Side-chain changes in a nanobody against a BolA-like protein

The target is a BolA-like protein from Chamydomonas and its relatives, the order Chlamydomonadales, and the sequence may cover just one domain. The binder is a nanobody of 126 residues.

Target sequence: MAEASGPISNAIKTKLTEALQPTSMRLVNQSSAHSGHFGHDGSAASDSGETHFKLEVVSTRFDKMPMIKRHQLIYSLLDEEIKAGVHALTMSTKTPTEAAR

Starting nanobody: AVQLQASGGGFVQPGGSLRLSCAASGFTISDYIMGWFRQAPGKEREFVSAIHYFVDRTYYADSVKGRFTISRDNSKNTVYLQMNSLRAEDTATYYCARLDRDYLSGGELIADYAVWGQGTQVTVSS

In silico complex, binder last:
Amino acid sequence: MAEASGPISNAIKTKLTEALQPTSMRLVNQSSAHSGHFGHDGSAASDSGETHFKLEVVSTRFDKMPMIKRHQLIYSLLDEEIKAGVHALTMSTKTPTEAAR
Amino acid sequence: AVQLQASGGGFVQPGGSLRLSCAASGFTISDYIMGWFRQAPGKEREFVSAIHYFVDRTYYADSVKGRFTISRDNSKNTVYLQMNSLRAEDTATYYCARLDRDYLSGGELIADYAVWGQGTQVTVSS
């Protein structure tokens, strides 16, 4: 799968790299796979075709952190992108130990 | 034990209003997307509304947008569905449910919901 590119995608990658220092990260733009009613809301995300993402991130920052707290952290970090109209974000958030299993 | 108790249904005339409640026990709703579904006699259960646990987002089926409002009160561990401008086609048993996945776009897929309440009957008739 191709890595996501575009202004929203680049902002997401920059923010998560700075905050999480991930050992592995992959961000995929899935907006074309979910085209339909979501793609015409007038938002910056809709204008750039960046409304649906799948995120895979591996970071030691998640150590001892329950899954729900990992997701809340990512939502807090990406507040601007969510407000810019990102409709969907599917996440896999693992520690390196969890990823090696 | 994890439980959801839906209540607030009843008889109402077209154009009327009802407020449904879904009290949760055994878990805290602040960690989960919560949803409302409905099932009319002889039909499949269908998505009505959902509310995200963290971001400020609510989701609605097209048939209820502008008429129904989902909300939550985390201090009472309760989700609500305010139903206004009710129509005969809104007649159904209404169910609340807990989504065990995290979707930013909502939770319209019934198969993803693992915990269900008992339904409450809403009947809209003149």

The site on the target combines helix residues, including I68, H71, Q72, Y75 and I82, with a loop carrying V86 and H87 and a strand carrying A88, L89 and T90. Numbering is sequential along each chain and follows no antibody scheme. Every structure and outcome here is computed, and none is measured in an assay. Each mutant is made from, and compared with, the best design so far, called the parent.

L104, in the nanobody's CDR3, lies against target Y75, I82, H87, A88 and L89. Is the L104→R mutant predicted to be the better binder?

Prediction: No, it is predicted to be worse. The mutant has no reliable placement on the target, so its contacts are unknown. Leucine occupies a largely nonpolar patch, where burying arginine's charge would probably be costly.

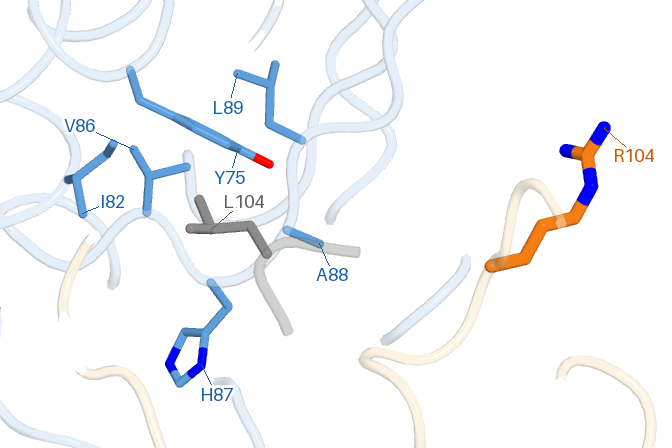
L104→R is laid onto the parent's pose, with the old side chain gray, the new one orange, and target Y75, I82, V86, H87, A88 and L89 blue. Throughout, dashed lines are the polar contacts of just the one model drawn; some don't hold up in repeat predictions, and the text doesn't count them.

Next along CDR3, S105 rests on target A88. Is S105→Y, which trades a small polar side chain for an aromatic one, likely to strengthen binding?

Prediction: No, it is probably neutral, and the parent stays. Tyrosine still rests on A88. The backbone of nanobody L104 gains a hydrogen bond to target Y75, while nanobody D102 stops packing against that residue. The ring finds no new partner, and the other shifts may cancel.

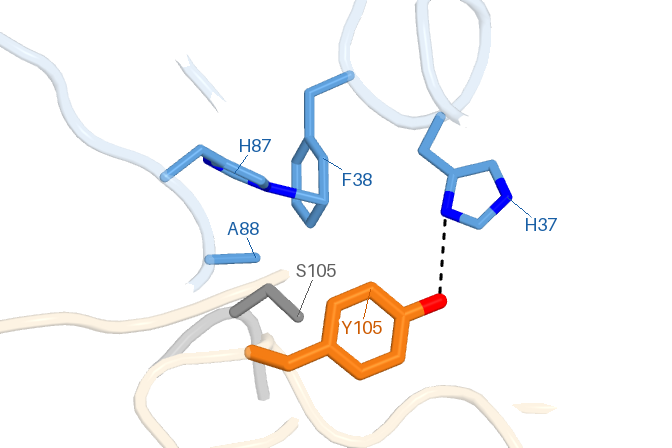
S105→Y is shown with target H37, F38, H87 and A88.

L104→V shortens the nanobody leucine that meets target Y75, I82 and H87 through L89, while keeping it nonpolar. Might this mutant be expected to bind more poorly?

Prediction: Yes, poorer binding is expected, and no dependable pose emerges. Valine branches close to the backbone and has less reach. Taken with arginine, it suggests that this position needs leucine's length and shape as well as its hydrophobicity.

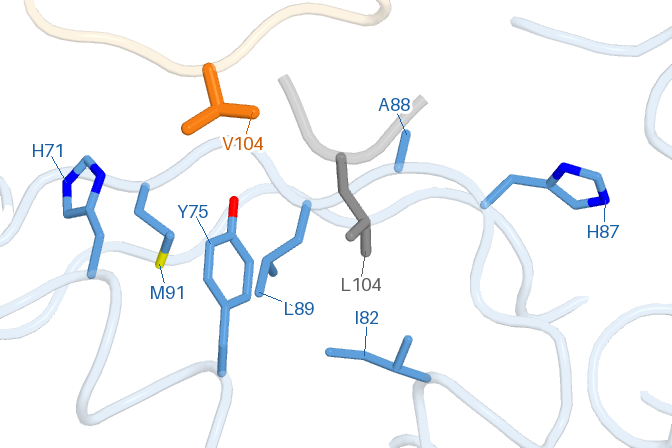
L104→V is overlaid on the parent's pose among target H71, Y75, I82, H87, A88, L89 and M91.

S105→G removes the CDR3 side chain that sits against target A88. Which should bind more strongly, mutant or parent?

Prediction: The mutant appears stronger and becomes the parent. G105 only grazes target H87 and A88, so added contact does not explain the gain. Glycine allows backbone angles that are awkward for both serine and tyrosine, which may let the loop settle more comfortably.

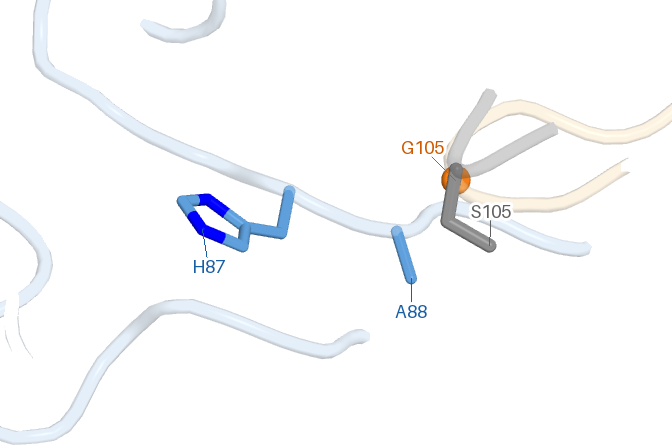
S105→G is shown beside target H87 and A88.

In this parent, V55 of CDR2 packs against target Y75 and I82. Does V55→M show enhanced predicted affinity?

Prediction: No, computed affinity is greatly diminished, and the mutant cannot be placed with confidence. Methionine is also nonpolar, but longer and more flexible. The space beside these target residues may accommodate only a compact side chain.

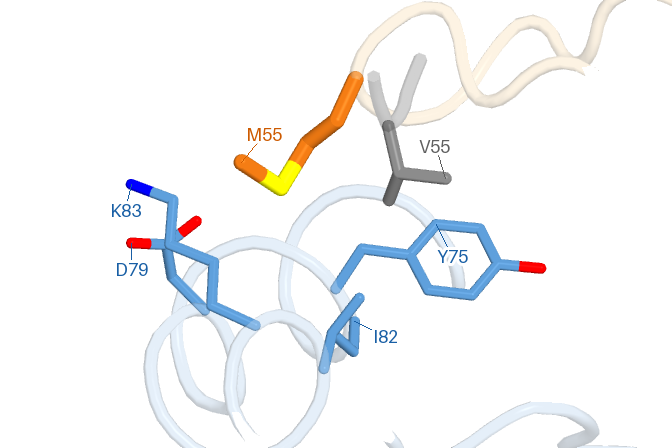
V55→M is laid onto the parent's pose near target Y75, D79, I82 and K83.

Y53, also in CDR2, leans on I68 and Q72 of the target's helical surface. What does Y53→K do to binding?

Prediction: It is expected to impair binding severely, and it leaves no trustworthy pose. A likely reason is that a flexible, charged lysine cannot replace a broad ring against the nonpolar I68.

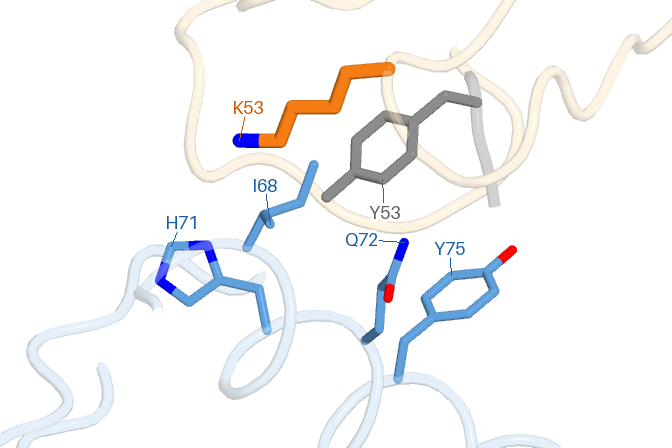
Y53→K is shown with target I68, H71, Q72 and Y75.

The neighbouring nanobody residue, F54, covers target Q72 and Y75. Is F54→I, still hydrophobic but no longer aromatic, predicted to give the better binder?

Prediction: No, it is predicted to be far worse. Its position on the target is too uncertain for contacts to be read. A short, branched side chain presumably cannot cover the surface that a flat ring does.

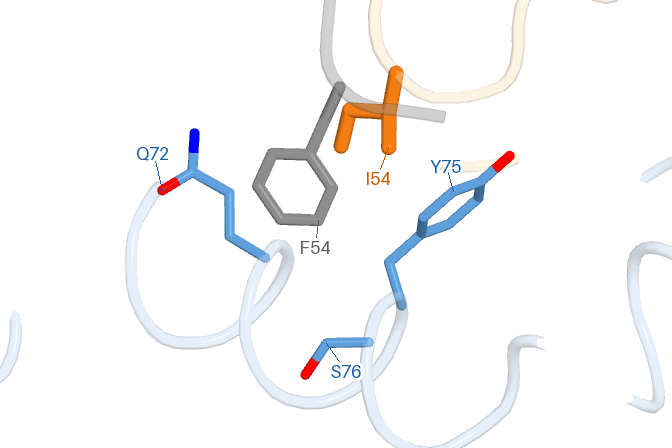
F54→I is shown with target Q72, Y75 and S76.

Y59 of CDR2 makes only glancing contact with target H87. Is Y59→E likely to strengthen binding?

Prediction: No, it probably weakens binding greatly, and the mutant has no well-defined pose. So light a contact hardly explains the loss. Tyrosine may support the nanobody's own loops, or a negative charge may be unwelcome at this edge of the site.

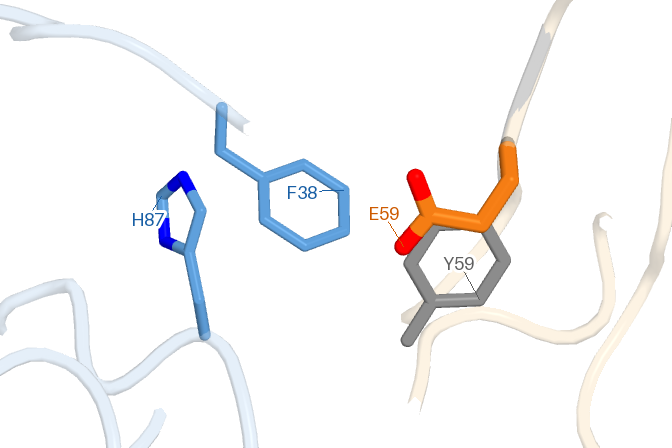
Y59→E is overlaid on the parent's pose near target F38 and H87.

F54→R replaces the nanobody ring on target Q72 and Y75 with a long side chain ending in a flat, charged group. Might this mutant be expected to bind more poorly?

Prediction: Yes, much poorer binding is expected, with no reliable placement. Arginine can stack on tyrosine and hydrogen-bond to glutamine, but here those possibilities apparently fail to make up for the lost phenyl ring.

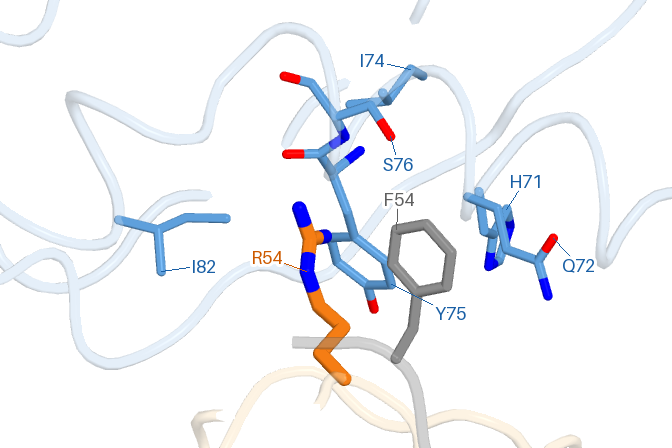
F54→R is laid onto the parent's pose among target H71, Q72, I74, Y75, S76 and I82.

G106 in CDR3 has no steady contact with the target, and G106→P exchanges the most flexible residue for the most constrained. Which should bind more strongly, mutant or parent?

Prediction: The mutant appears stronger, so the parent now carries S105→G/G106→P. Proline itself just brushes target H87, but nanobody L104 gains a backbone hydrogen bond to target Y75 and packing against H87. Proline may hold the loop in a shape that presents the leucine well.

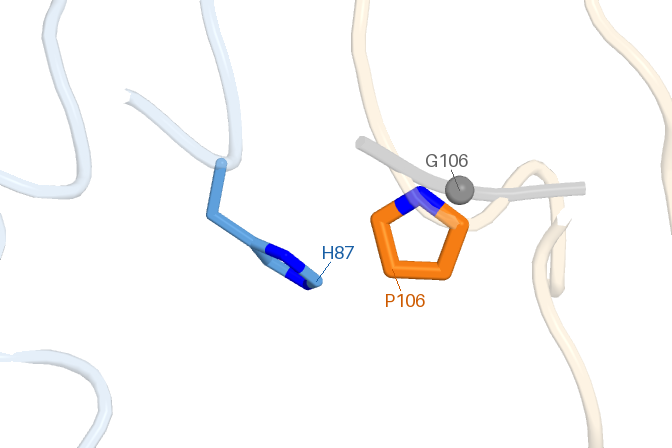
G106→P is shown beside target H87.

D31 in CDR1 sets a charged side chain against the nonpolar target I68. Does D31→F show enhanced predicted affinity over the parent?

Prediction: No, computed affinity is comparable, and aspartate stays. Phenylalanine only skims target I68 and Q72. Although its chemistry suits isoleucine, it seems not to pack closely enough to profit.

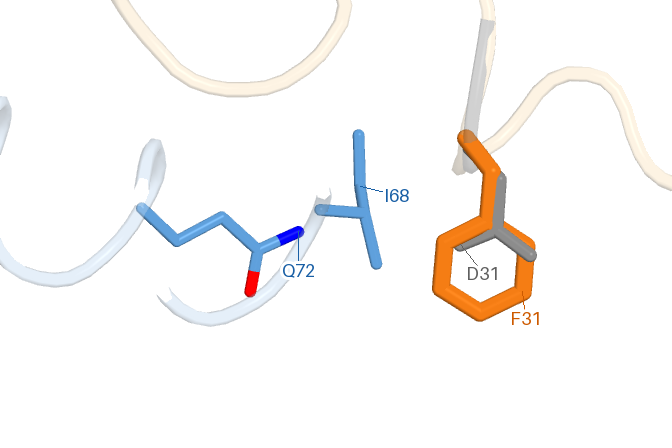
D31→F is shown with target I68 and Q72.

V55→I adds a single carbon to the CDR2 valine that nestles against target Y75 and I82. What does this do to binding?

Prediction: It impairs modelled binding. Isoleucine touches the same target residues, so the contacts alone give no explanation. Since methionine also fares badly, a reasonable inference is that valine already fills the available room.

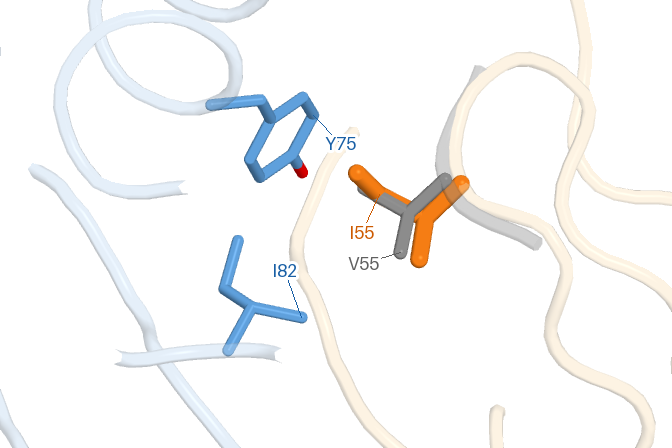
V55→I is shown with target Y75 and I82.

Nanobody G105, now followed by proline, lightly touches target H87 and A88. Is the G105→F mutant predicted to be the better binder?

Prediction: No, it is predicted to be far worse. Phenylalanine merely grazes H87. Meanwhile nanobody V55 loses its packing on target I82, and nanobody Y59 loses both the packing and the hydrogen bond to the backbone that it has with H87 in this parent.

Tyrosine at 105 is neutral in the starting design, but there it replaces serine and has a glycine after it. Here the mutation gives up glycine's advantage, and a loop stiffened by proline may be unable to house a ring without disturbing CDR2.

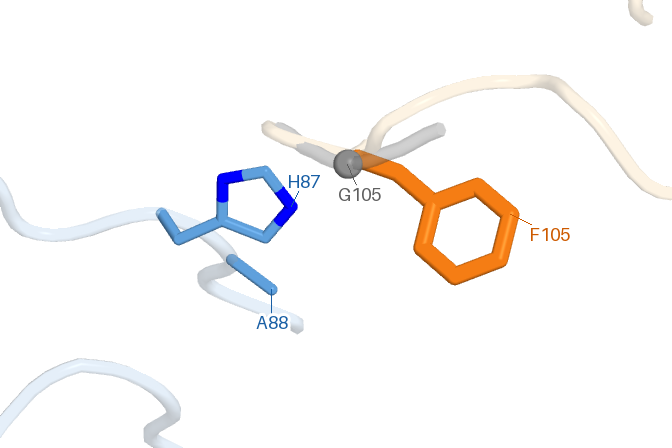
G105→F is shown with target H87 and A88.

With P106 in place, nanobody F54 still lies over target Q72 and Y75. Is F54→I likely to strengthen binding in this background?

Prediction: No, it probably weakens binding greatly, and again no credible pose results. The change in CDR3 does not appear to relieve the need for the ring in CDR2.

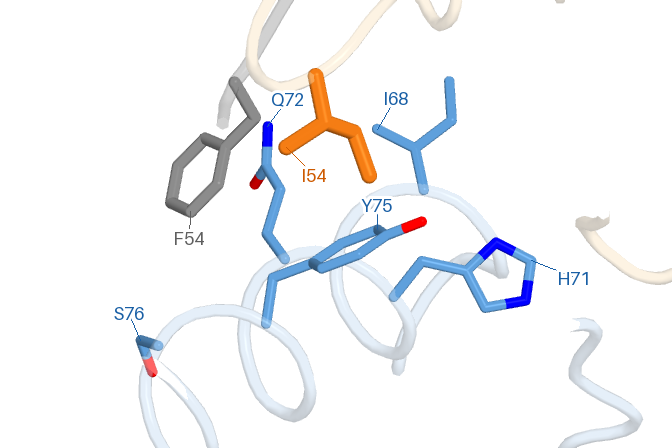
F54→I is shown with target I68, H71, Q72, Y75 and S76.

F54→H keeps an aromatic ring at the nanobody position facing target Q72 and Y75. Might this mutant be expected to bind more poorly?

Prediction: Yes, far poorer binding is expected, and its placement is uncertain. Histidine is smaller and more polar than phenylalanine. Alongside isoleucine and arginine, it suggests that the position needs a side chain that is at once large, flat and nonpolar.

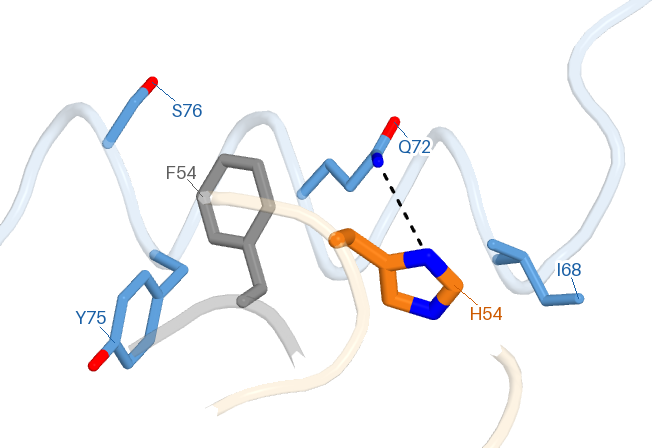
F54→H is shown with target I68, Q72, Y75 and S76.

I33 in CDR1 makes no consistent contact with the target, and I33→S makes it small and polar. Which should bind more strongly, mutant or parent?

Prediction: The mutant appears stronger and is carried forward. Serine makes no consistent target contact either, but nanobody Y53 now packs against target Y75, while nanobody D102 gives up its packing there. The effect is probably indirect, with less bulk at 33 letting the neighbouring loops rearrange around Y75.

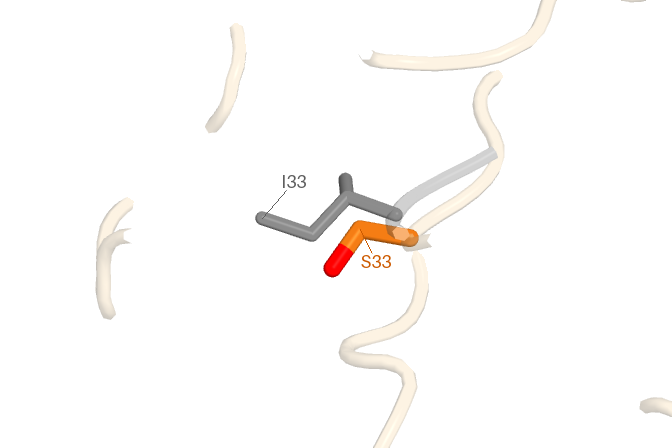
I33→S is shown with no target residue close enough to be drawn.

I29, also in CDR1, likewise lacks any steady contact with the target. Does I29→F show enhanced predicted affinity over the parent?

Prediction: Yes, computed affinity is enhanced, and this mutant becomes the parent. F29 does not steadily engage the target, and the contacts do not explain the gain. This position often points into a nanobody's own core, where a larger ring might brace CDR1.

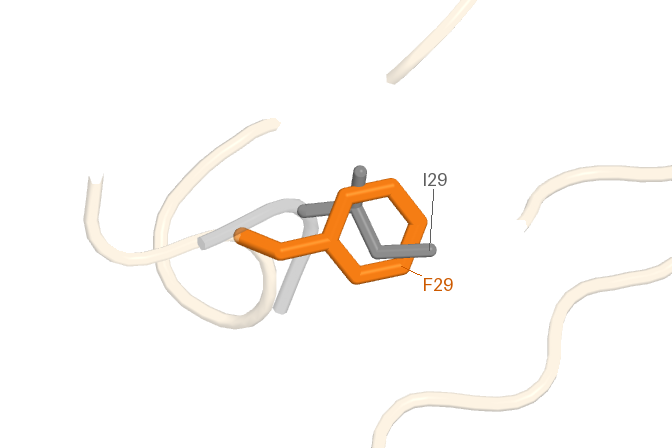
I29→F is shown with no target residue near enough to appear.

In the parent with both CDR1 mutations, nanobody F54 continues to cover target Q72 and Y75. What does F54→I do to binding here?

Prediction: It is expected to impair binding severely, so phenylalanine stays. This time isoleucine does settle against Q72 and Y75. Touching the same residues need not mean fitting them equally well, and the ring probably provides a broader, closer match.

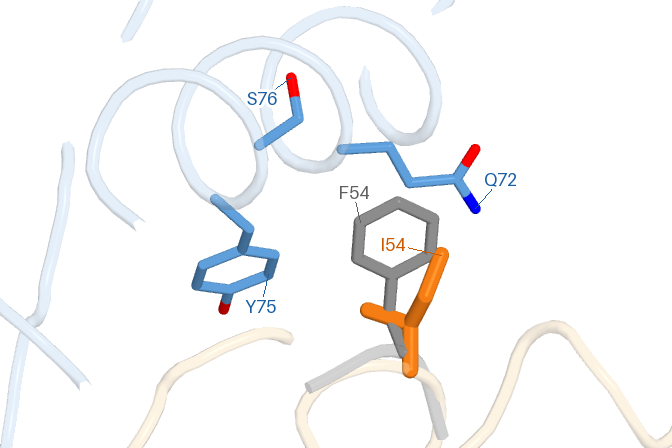
F54→I is shown beside target Q72, Y75 and S76.

The best design of the series carries I29→F/I33→S/S105→G/G106→P. It is predicted to bind far better than the starting nanobody, and its interface is modelled with confidence.

Final nanobody: AVQLQASGGGFVQPGGSLRLSCAASGFTFSDYSMGWFRQAPGKEREFVSAIHYFVDRTYYADSVKGRFTISRDNSKNTVYLQMNSLRAEDTATYYCARLDRDYLGPGELIADYAVWGQGTQVTVSS

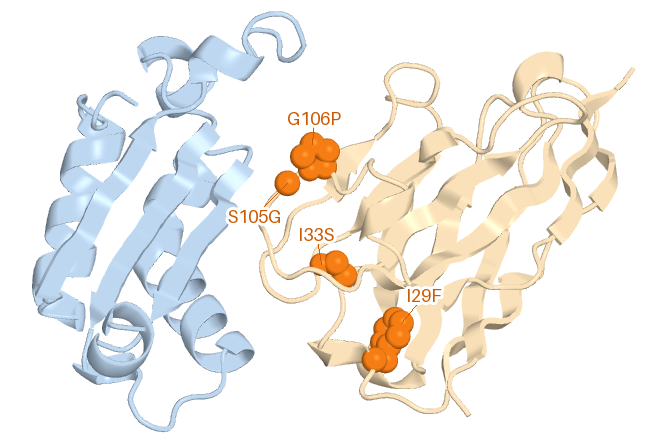
The whole final complex is shown with the target pale blue, the nanobody pale orange, and the side chains that differ from the start as orange spheres.

What, then, does this target want from a binder? The predictions favor one that surrounds target Y75 with CDR2 and CDR3. In CDR2, that means tyrosine at 53 and phenylalanine at 54 against the helix, a compact valine at 55 against target Y75 and I82, and tyrosine at 59 beside target H87. In CDR3, it means leucine at 104, which packs against target I82 and L89 while its backbone hydrogen-bonds to Y75 and to the backbone of L89.

Polar contacts complete the modelled interface, though no mutant tests them. Nanobody H52 hydrogen-bonds to target Y75, nanobody D102 to target H71 and Y75, and nanobody R57 to the target backbone at I82 and V86.

The predicted gains come from nanobody residues that touch the target little or not at all, and that probably shape the loops: phenylalanine at 29, serine at 33, glycine at 105 and proline at 106. The predictions disfavor the charged replacements tried at 53, 54, 59 and 104, isoleucine or histidine at 54, larger side chains at 55, a shorter one at 104, and a bulky ring at 105 next to the proline.